Interviewer: The target is the YokE-like PH domain-containing protein from Bacillus.

Target sequence: MNTLLTEAKHMLHYDEIIISSIKCSLETFQYRGAARPGVLILTNQKLFFYGPNMLGKAMFEEYSYHEISTIKEQKNLFGTKISILYGTEWVKFKYIQSSNPEAFVEKVREKILLSK

Starting nanobody, numbered sequentially along the chain: EVQLVESGGGLVQPGGSLRLSCAASGFTVSIYPMAWFRQAPGKEREGVSGIFTGFGVTYYADSVKGRFTISSDNAKNTVYLQMNSLRPEDTAVYYCARGRSFDPDDRSPSRYNYWGKGTLVTVSS

Designer: Every structure and change in binding discussed here is a computational prediction, not an observation.

Interviewer: What happens with the binder edits R98Y and S108G, both in CDR3?

Designer: Predicted binding is stronger, and this mutant becomes the best design so far. Arg98 gives up a salt bridge to target Glu62, and neither new residue makes a steady contact. Binder Arg100 now packs against Glu62, while binder Ile31 loses target Leu12. Removing one arginine may let the other settle against that glutamate, though the two edits' effects can't be separated.

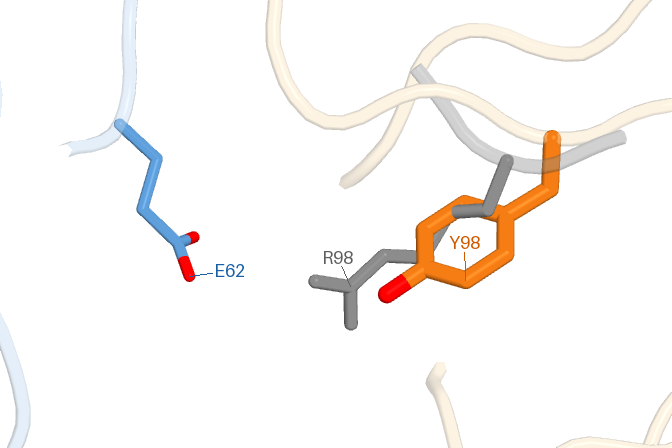
R98Y beside target Glu62, with the old side chain gray, the new one orange and target residues blue. Here and below, any dashes link polar atoms that lie close in one sampled model; the description keeps to bonds found in a majority of the models.

Interviewer: And adding F52Y and G54S in CDR2?

Designer: That gives a poorer predicted binder, so neither stays. Phe52 rests against target Met11 and Phe60, whereas the more polar Tyr52 has no lasting contact. Ser54 hydrogen-bonds to the backbone of target His10, and binder Phe102 and Asp103 gain contacts with target Phe60 and Asn53, respectively. With such gains, the contacts don't readily explain the decline.

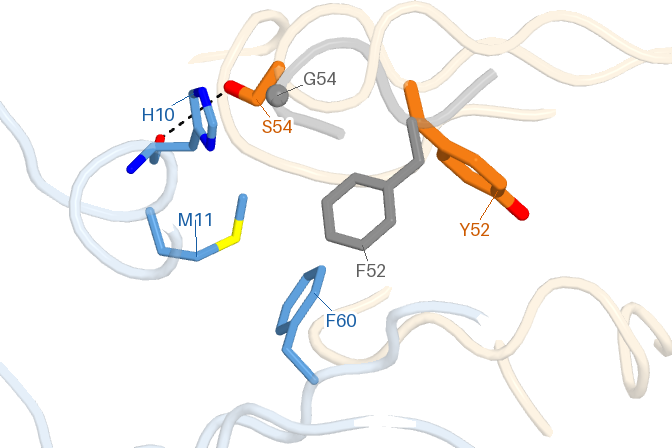
F52Y and G54S with target His10, Met11 and Phe60.

Interviewer: What about T28S in CDR1 with F52V?

Designer: By the model, this mutant is more likely to bind, and both edits carry forward. Ser28 loses a glancing contact with target His13, and Val52 doesn't reach target Met11 or Phe60. However, binder Phe55 gains packing against target Met59 and Phe60. A smaller residue at 52 may leave that ring room to settle on the hydrophobic patch.

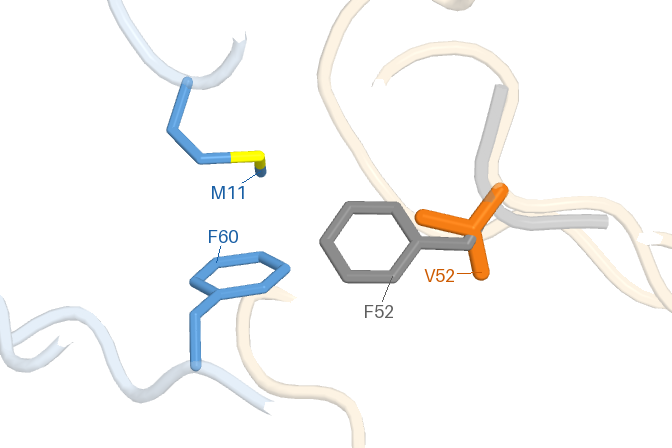
F52V with target Met11 and Phe60.

Interviewer: How do F102Y and R111Y fare in CDR3?

Designer: Predicted binding is much weaker than for the best design so far, and both are dropped. The model can't place this mutant reliably, so only the old contacts offer clues. Phe102 lies against target Phe60, their backbones hydrogen-bonded, and Arg111 forms a salt bridge with target Glu61. An added hydroxyl may suit that nonpolar contact poorly, and Tyr111 lacks the charge for the bridge.

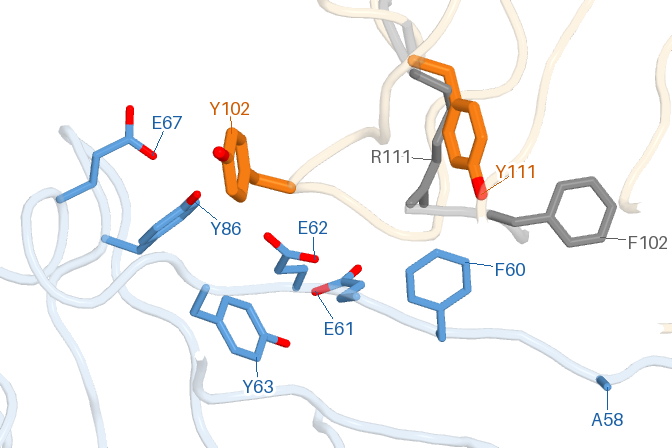
F102Y and R111Y laid onto the earlier design's pose, near target Ala58, Phe60 and Glu61.

Interviewer: What do G99S and D105A do in the same loop?

Designer: They make a poorer predicted binder and are set aside. Asp105 has a hydrogen bond to target Tyr31 and a salt bridge to target Lys57, while alanine only grazes Tyr31. Binder Phe55 also loses target Met59. Position 99 has no steady contact either way, but replacing glycine could restrict the loop, so either edit might be responsible.

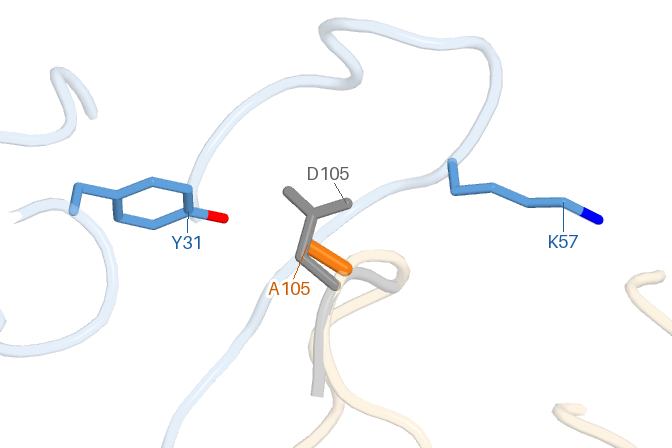
D105A with target Tyr31 and Lys57.

Interviewer: And S101H with P104F?

Designer: This mutant is less likely to bind, by the model, and isn't kept. His101 preserves the packing against target Glu61. Phe104 still meets target Lys57 and adds a backbone hydrogen bond with target Ala58. Other CDR3 contacts appear, including binder Asp103's salt bridge to target Arg36, but binder Asp105 loses its bridge to Lys57 and binder Phe55 loses target Met59. The contacts are mixed; perhaps proline's rigidity helps shape the loop.

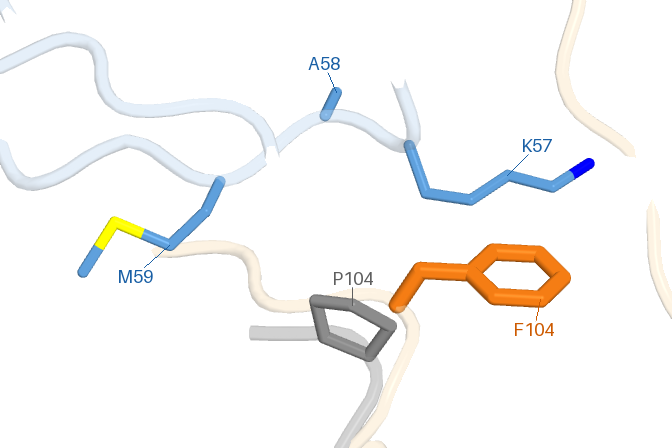
P104F with target Lys57, Ala58 and Met59.

Interviewer: What comes of G54P and F102L?

Designer: A far poorer predicted binder, so both are discarded. No dependable bound structure emerges. In the best design so far, Gly54's backbone hydrogen-bonds to target His10, and proline could distort that turn. Leucine could retain Phe102's backbone bond to target Phe60, but it lacks the aromatic ring for packing.

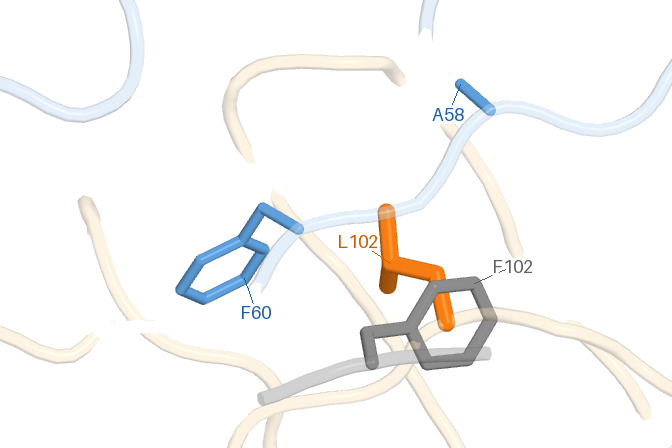
F102L laid onto the earlier design's pose, with target Ala58 and Phe60.

Interviewer: How about V52A and T53I in CDR2, together with D105A?

Designer: Predicted binding is stronger, making this the best design so far. Positions 52 and 53 have no steady target contact before or after. Ala105 gives up the bonds to target Tyr31 and Lys57 and just brushes target Asn53 and Leu55, and binder Arg111 loses its bridge to target Glu61. In exchange, binder Tyr32 and Phe55 gain packing against target Met11 and His10, respectively, and binder Asp103 pairs with target Arg36. Since D105A appears in both a poorer and a better mutant, its companions seem to matter, perhaps by reshaping the loops.

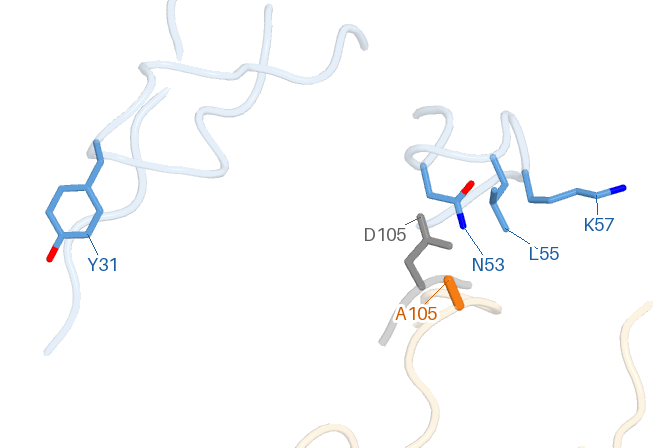
D105A with target Tyr31, Asn53, Leu55 and Lys57.

Interviewer: From there, what happens with R100I and P104W?

Designer: The mutant is much less likely to bind, by the model, and is dropped. Its placement is uncertain. Beforehand, Arg100 packs against target Glu62 and bonds to its backbone, hydrogen-bonds to target Ser64 and forms a salt bridge with target Glu67. Isoleucine has neither the reach nor the charge for that acidic stretch. Tryptophan may also be too bulky where Pro104 meets target Lys57.

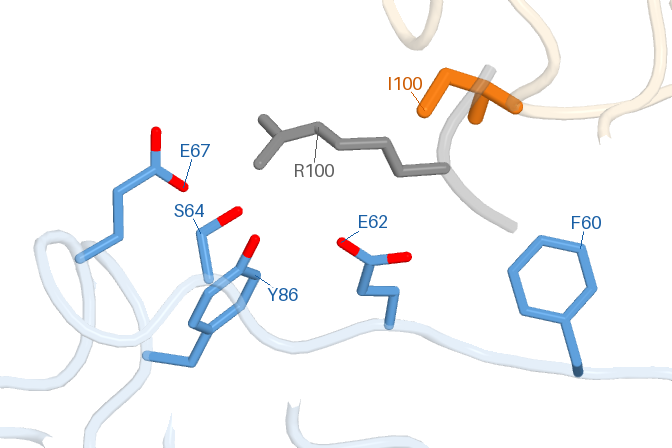
R100I laid onto the earlier design's pose, near target Glu62, Ser64 and Glu67.

Interviewer: And R100N, S101H and R111N together?

Designer: Predicted binding is far weaker, and none is retained. The model finds no trustworthy arrangement. Asparagine is polar, but short and neutral, so it can't reproduce Arg100's bridge to target Glu67. Histidine enlarges Ser101 where it rests against target Glu61, while Arg111 only skims the target beforehand. Losing two positive charges near these glutamates plausibly hurts.

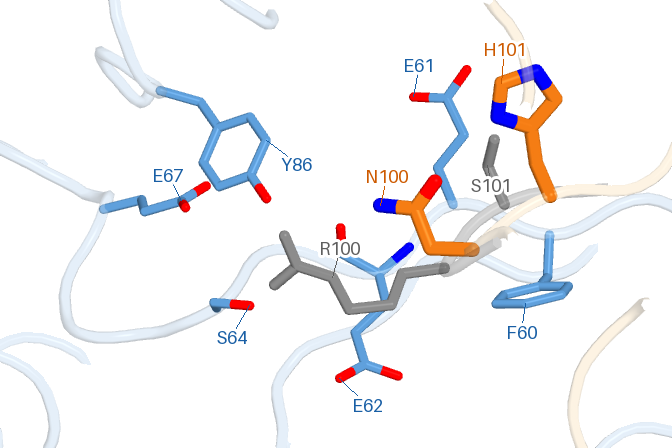
R100N and S101H laid onto the earlier design's pose, near target Glu61, Glu62, Ser64 and Glu67.

Interviewer: What about F55Y with R100S?

Designer: It is a much poorer predicted binder, so the best design so far stands. There is no reliable complex to inspect. Phe55 normally nestles among target His10, Met11, Tyr50, Ala58, Met59 and Phe60, a largely nonpolar site where burying a hydroxyl could be costly. But serine also removes Arg100's charge and reach, so tyrosine can't be judged alone.

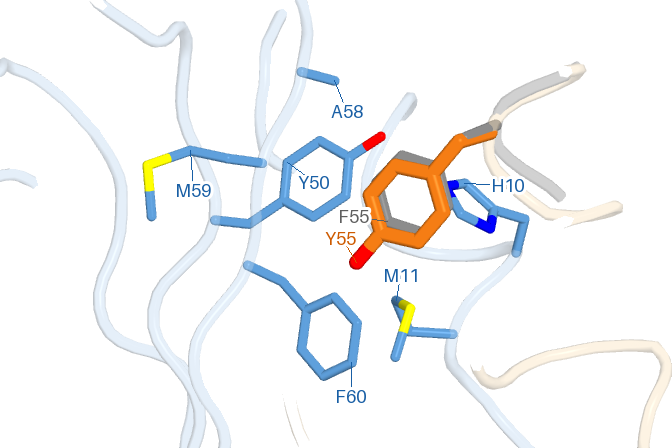
F55Y laid onto the earlier design's pose, among target His10, Met11, Tyr50, Ala58, Met59 and Phe60.

Interviewer: How do P33R in CDR1 and D103L in CDR3 turn out?

Designer: By the model, binding is far less likely, and neither edit stays. This mutant also lacks a convincing placement. Pro33 sits against target Phe60, an awkward spot for a long, charged arginine. Asp103 forms a salt bridge with target Arg36, hydrogen-bonds to target Asn53 and packs against Asn53 and target Met59. Leucine might keep the packing, but its side chain can't make either polar bond.

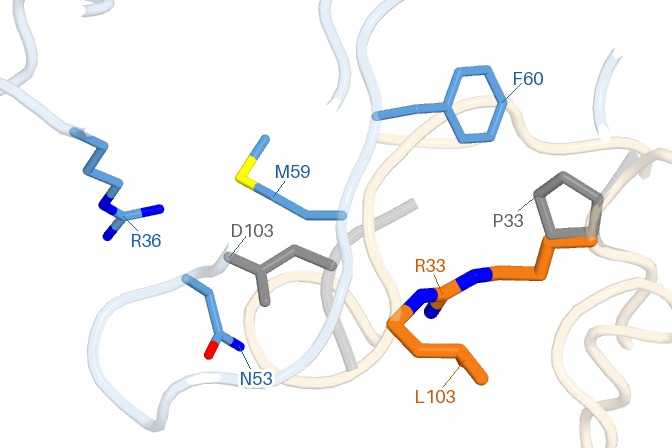
P33R and D103L laid onto the earlier design's pose, with target Arg36, Asn53, Met59 and Phe60.

Interviewer: What follows from Y32L, G54A and D103P?

Designer: Much weaker predicted binding, so all are rejected. Leu32 loses Tyr32's packing against target Met11, Phe60 and Glu62, and its hydrogen bond to Glu62. Pro103 holds only target Met59, while Ala54, like glycine, hardly reaches target His10. The binder shifts, and its Ile31 comes away from target Met11 and His13. New contacts, including binder Ser101's hydrogen bond to target Glu61, apparently don't compensate.

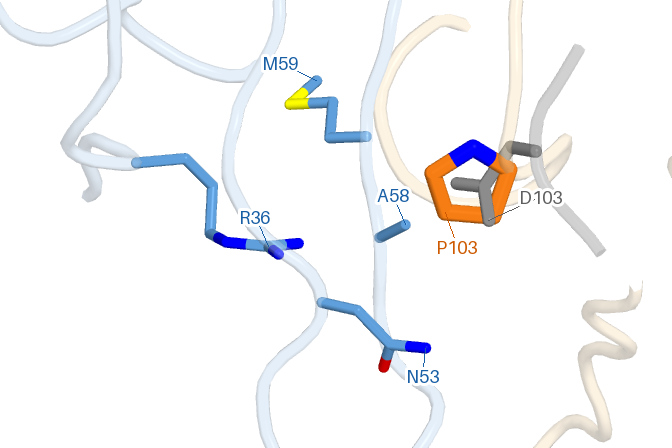
D103P with target Arg36, Asn53, Ala58 and Met59.

Interviewer: And Y32V with R100L?

Designer: This is a far poorer predicted binder and goes no further. The model can't settle on how it docks. Both edits put aliphatic side chains beside target Glu62, removing the groups that let Tyr32 hydrogen-bond to it and Arg100 pair with target Glu67. Hydrophobic bulk alone probably serves this acidic surface badly.

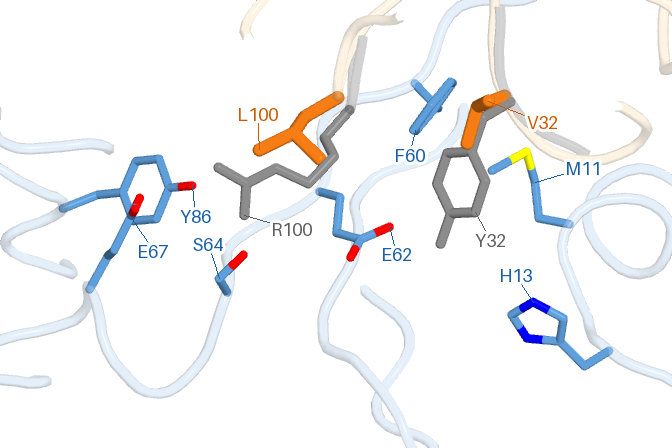
Y32V and R100L laid onto the earlier design's pose, near target Met11, Phe60, Glu62 and Glu67.

Interviewer: What do P33A and G54S do?

Designer: They leave predicted binding much weaker and aren't adopted. Ala33 loses proline's contact with target Phe60. The binder moves, with Ser54 hydrogen-bonding to target Glu62, whereas Gly54 lies by target His10. Binder Ile31 and Tyr32 lose target Met11, and binder Phe55 loses His10. One new hydrogen bond seems a poor trade for that packing.

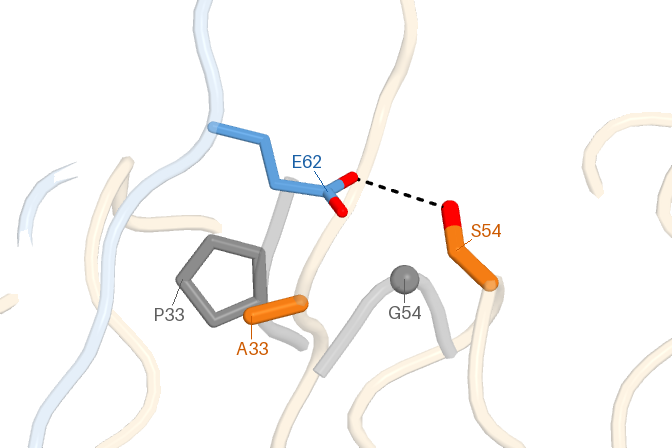
P33A and G54S with target Glu62, the old binder laid onto the new pose.

Interviewer: Which design is best overall?

Designer: The one carrying T28S, F52A, T53I, R98Y, D105A and S108G relative to the start. It is a far better predicted binder than the starting nanobody, with a confidently modelled interface. None of these edited residues is a main contact, which suggests they help indirectly.

Final sequence: EVQLVESGGGLVQPGGSLRLSCAASGFSVSIYPMAWFRQAPGKEREGVSGIAIGFGVTYYADSVKGRFTISSDNAKNTVYLQMNSLRPEDTAVYYCAYGRSFDPADRGPSRYNYWGKGTLVTVSS

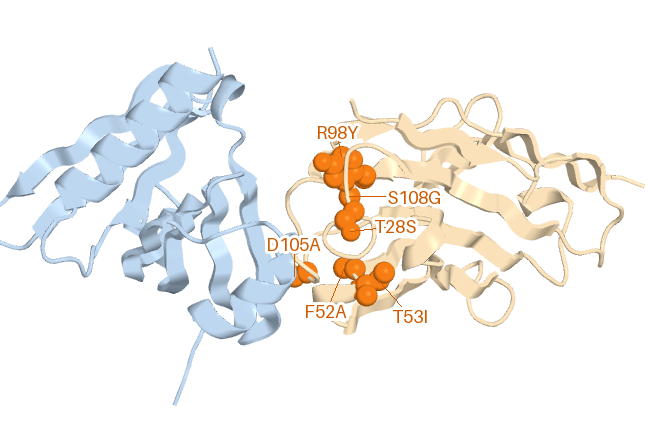
The whole final complex, with the target pale blue, the binder pale orange and side chains that differ from the start as orange spheres.

Interviewer: So what does this target want from a binder?

Designer: The predictions favor covering the hydrophobic patch around target Met11 and Phe60 with aromatic Tyr32, Phe55 and Phe102, supported by nonpolar Ile31 and Pro33. CDR3 pairs its backbone with the target strand at Phe60 and Glu62, while compact binder residues Ser101 and Pro104 rest against target Glu61 and Lys57. Complementary charges complete the fit: binder Arg100 with target Glu67, and binder Asp103 with target Arg36.

They also favor a small residue at binder position 52 and keeping Gly54. They disfavor mutants that remove the charge at 100 or 103, replace Pro33 or alter the interface aromatics, even where new hydrogen bonds appear. Because every mutant combines edits, each preference at a single position remains an inference.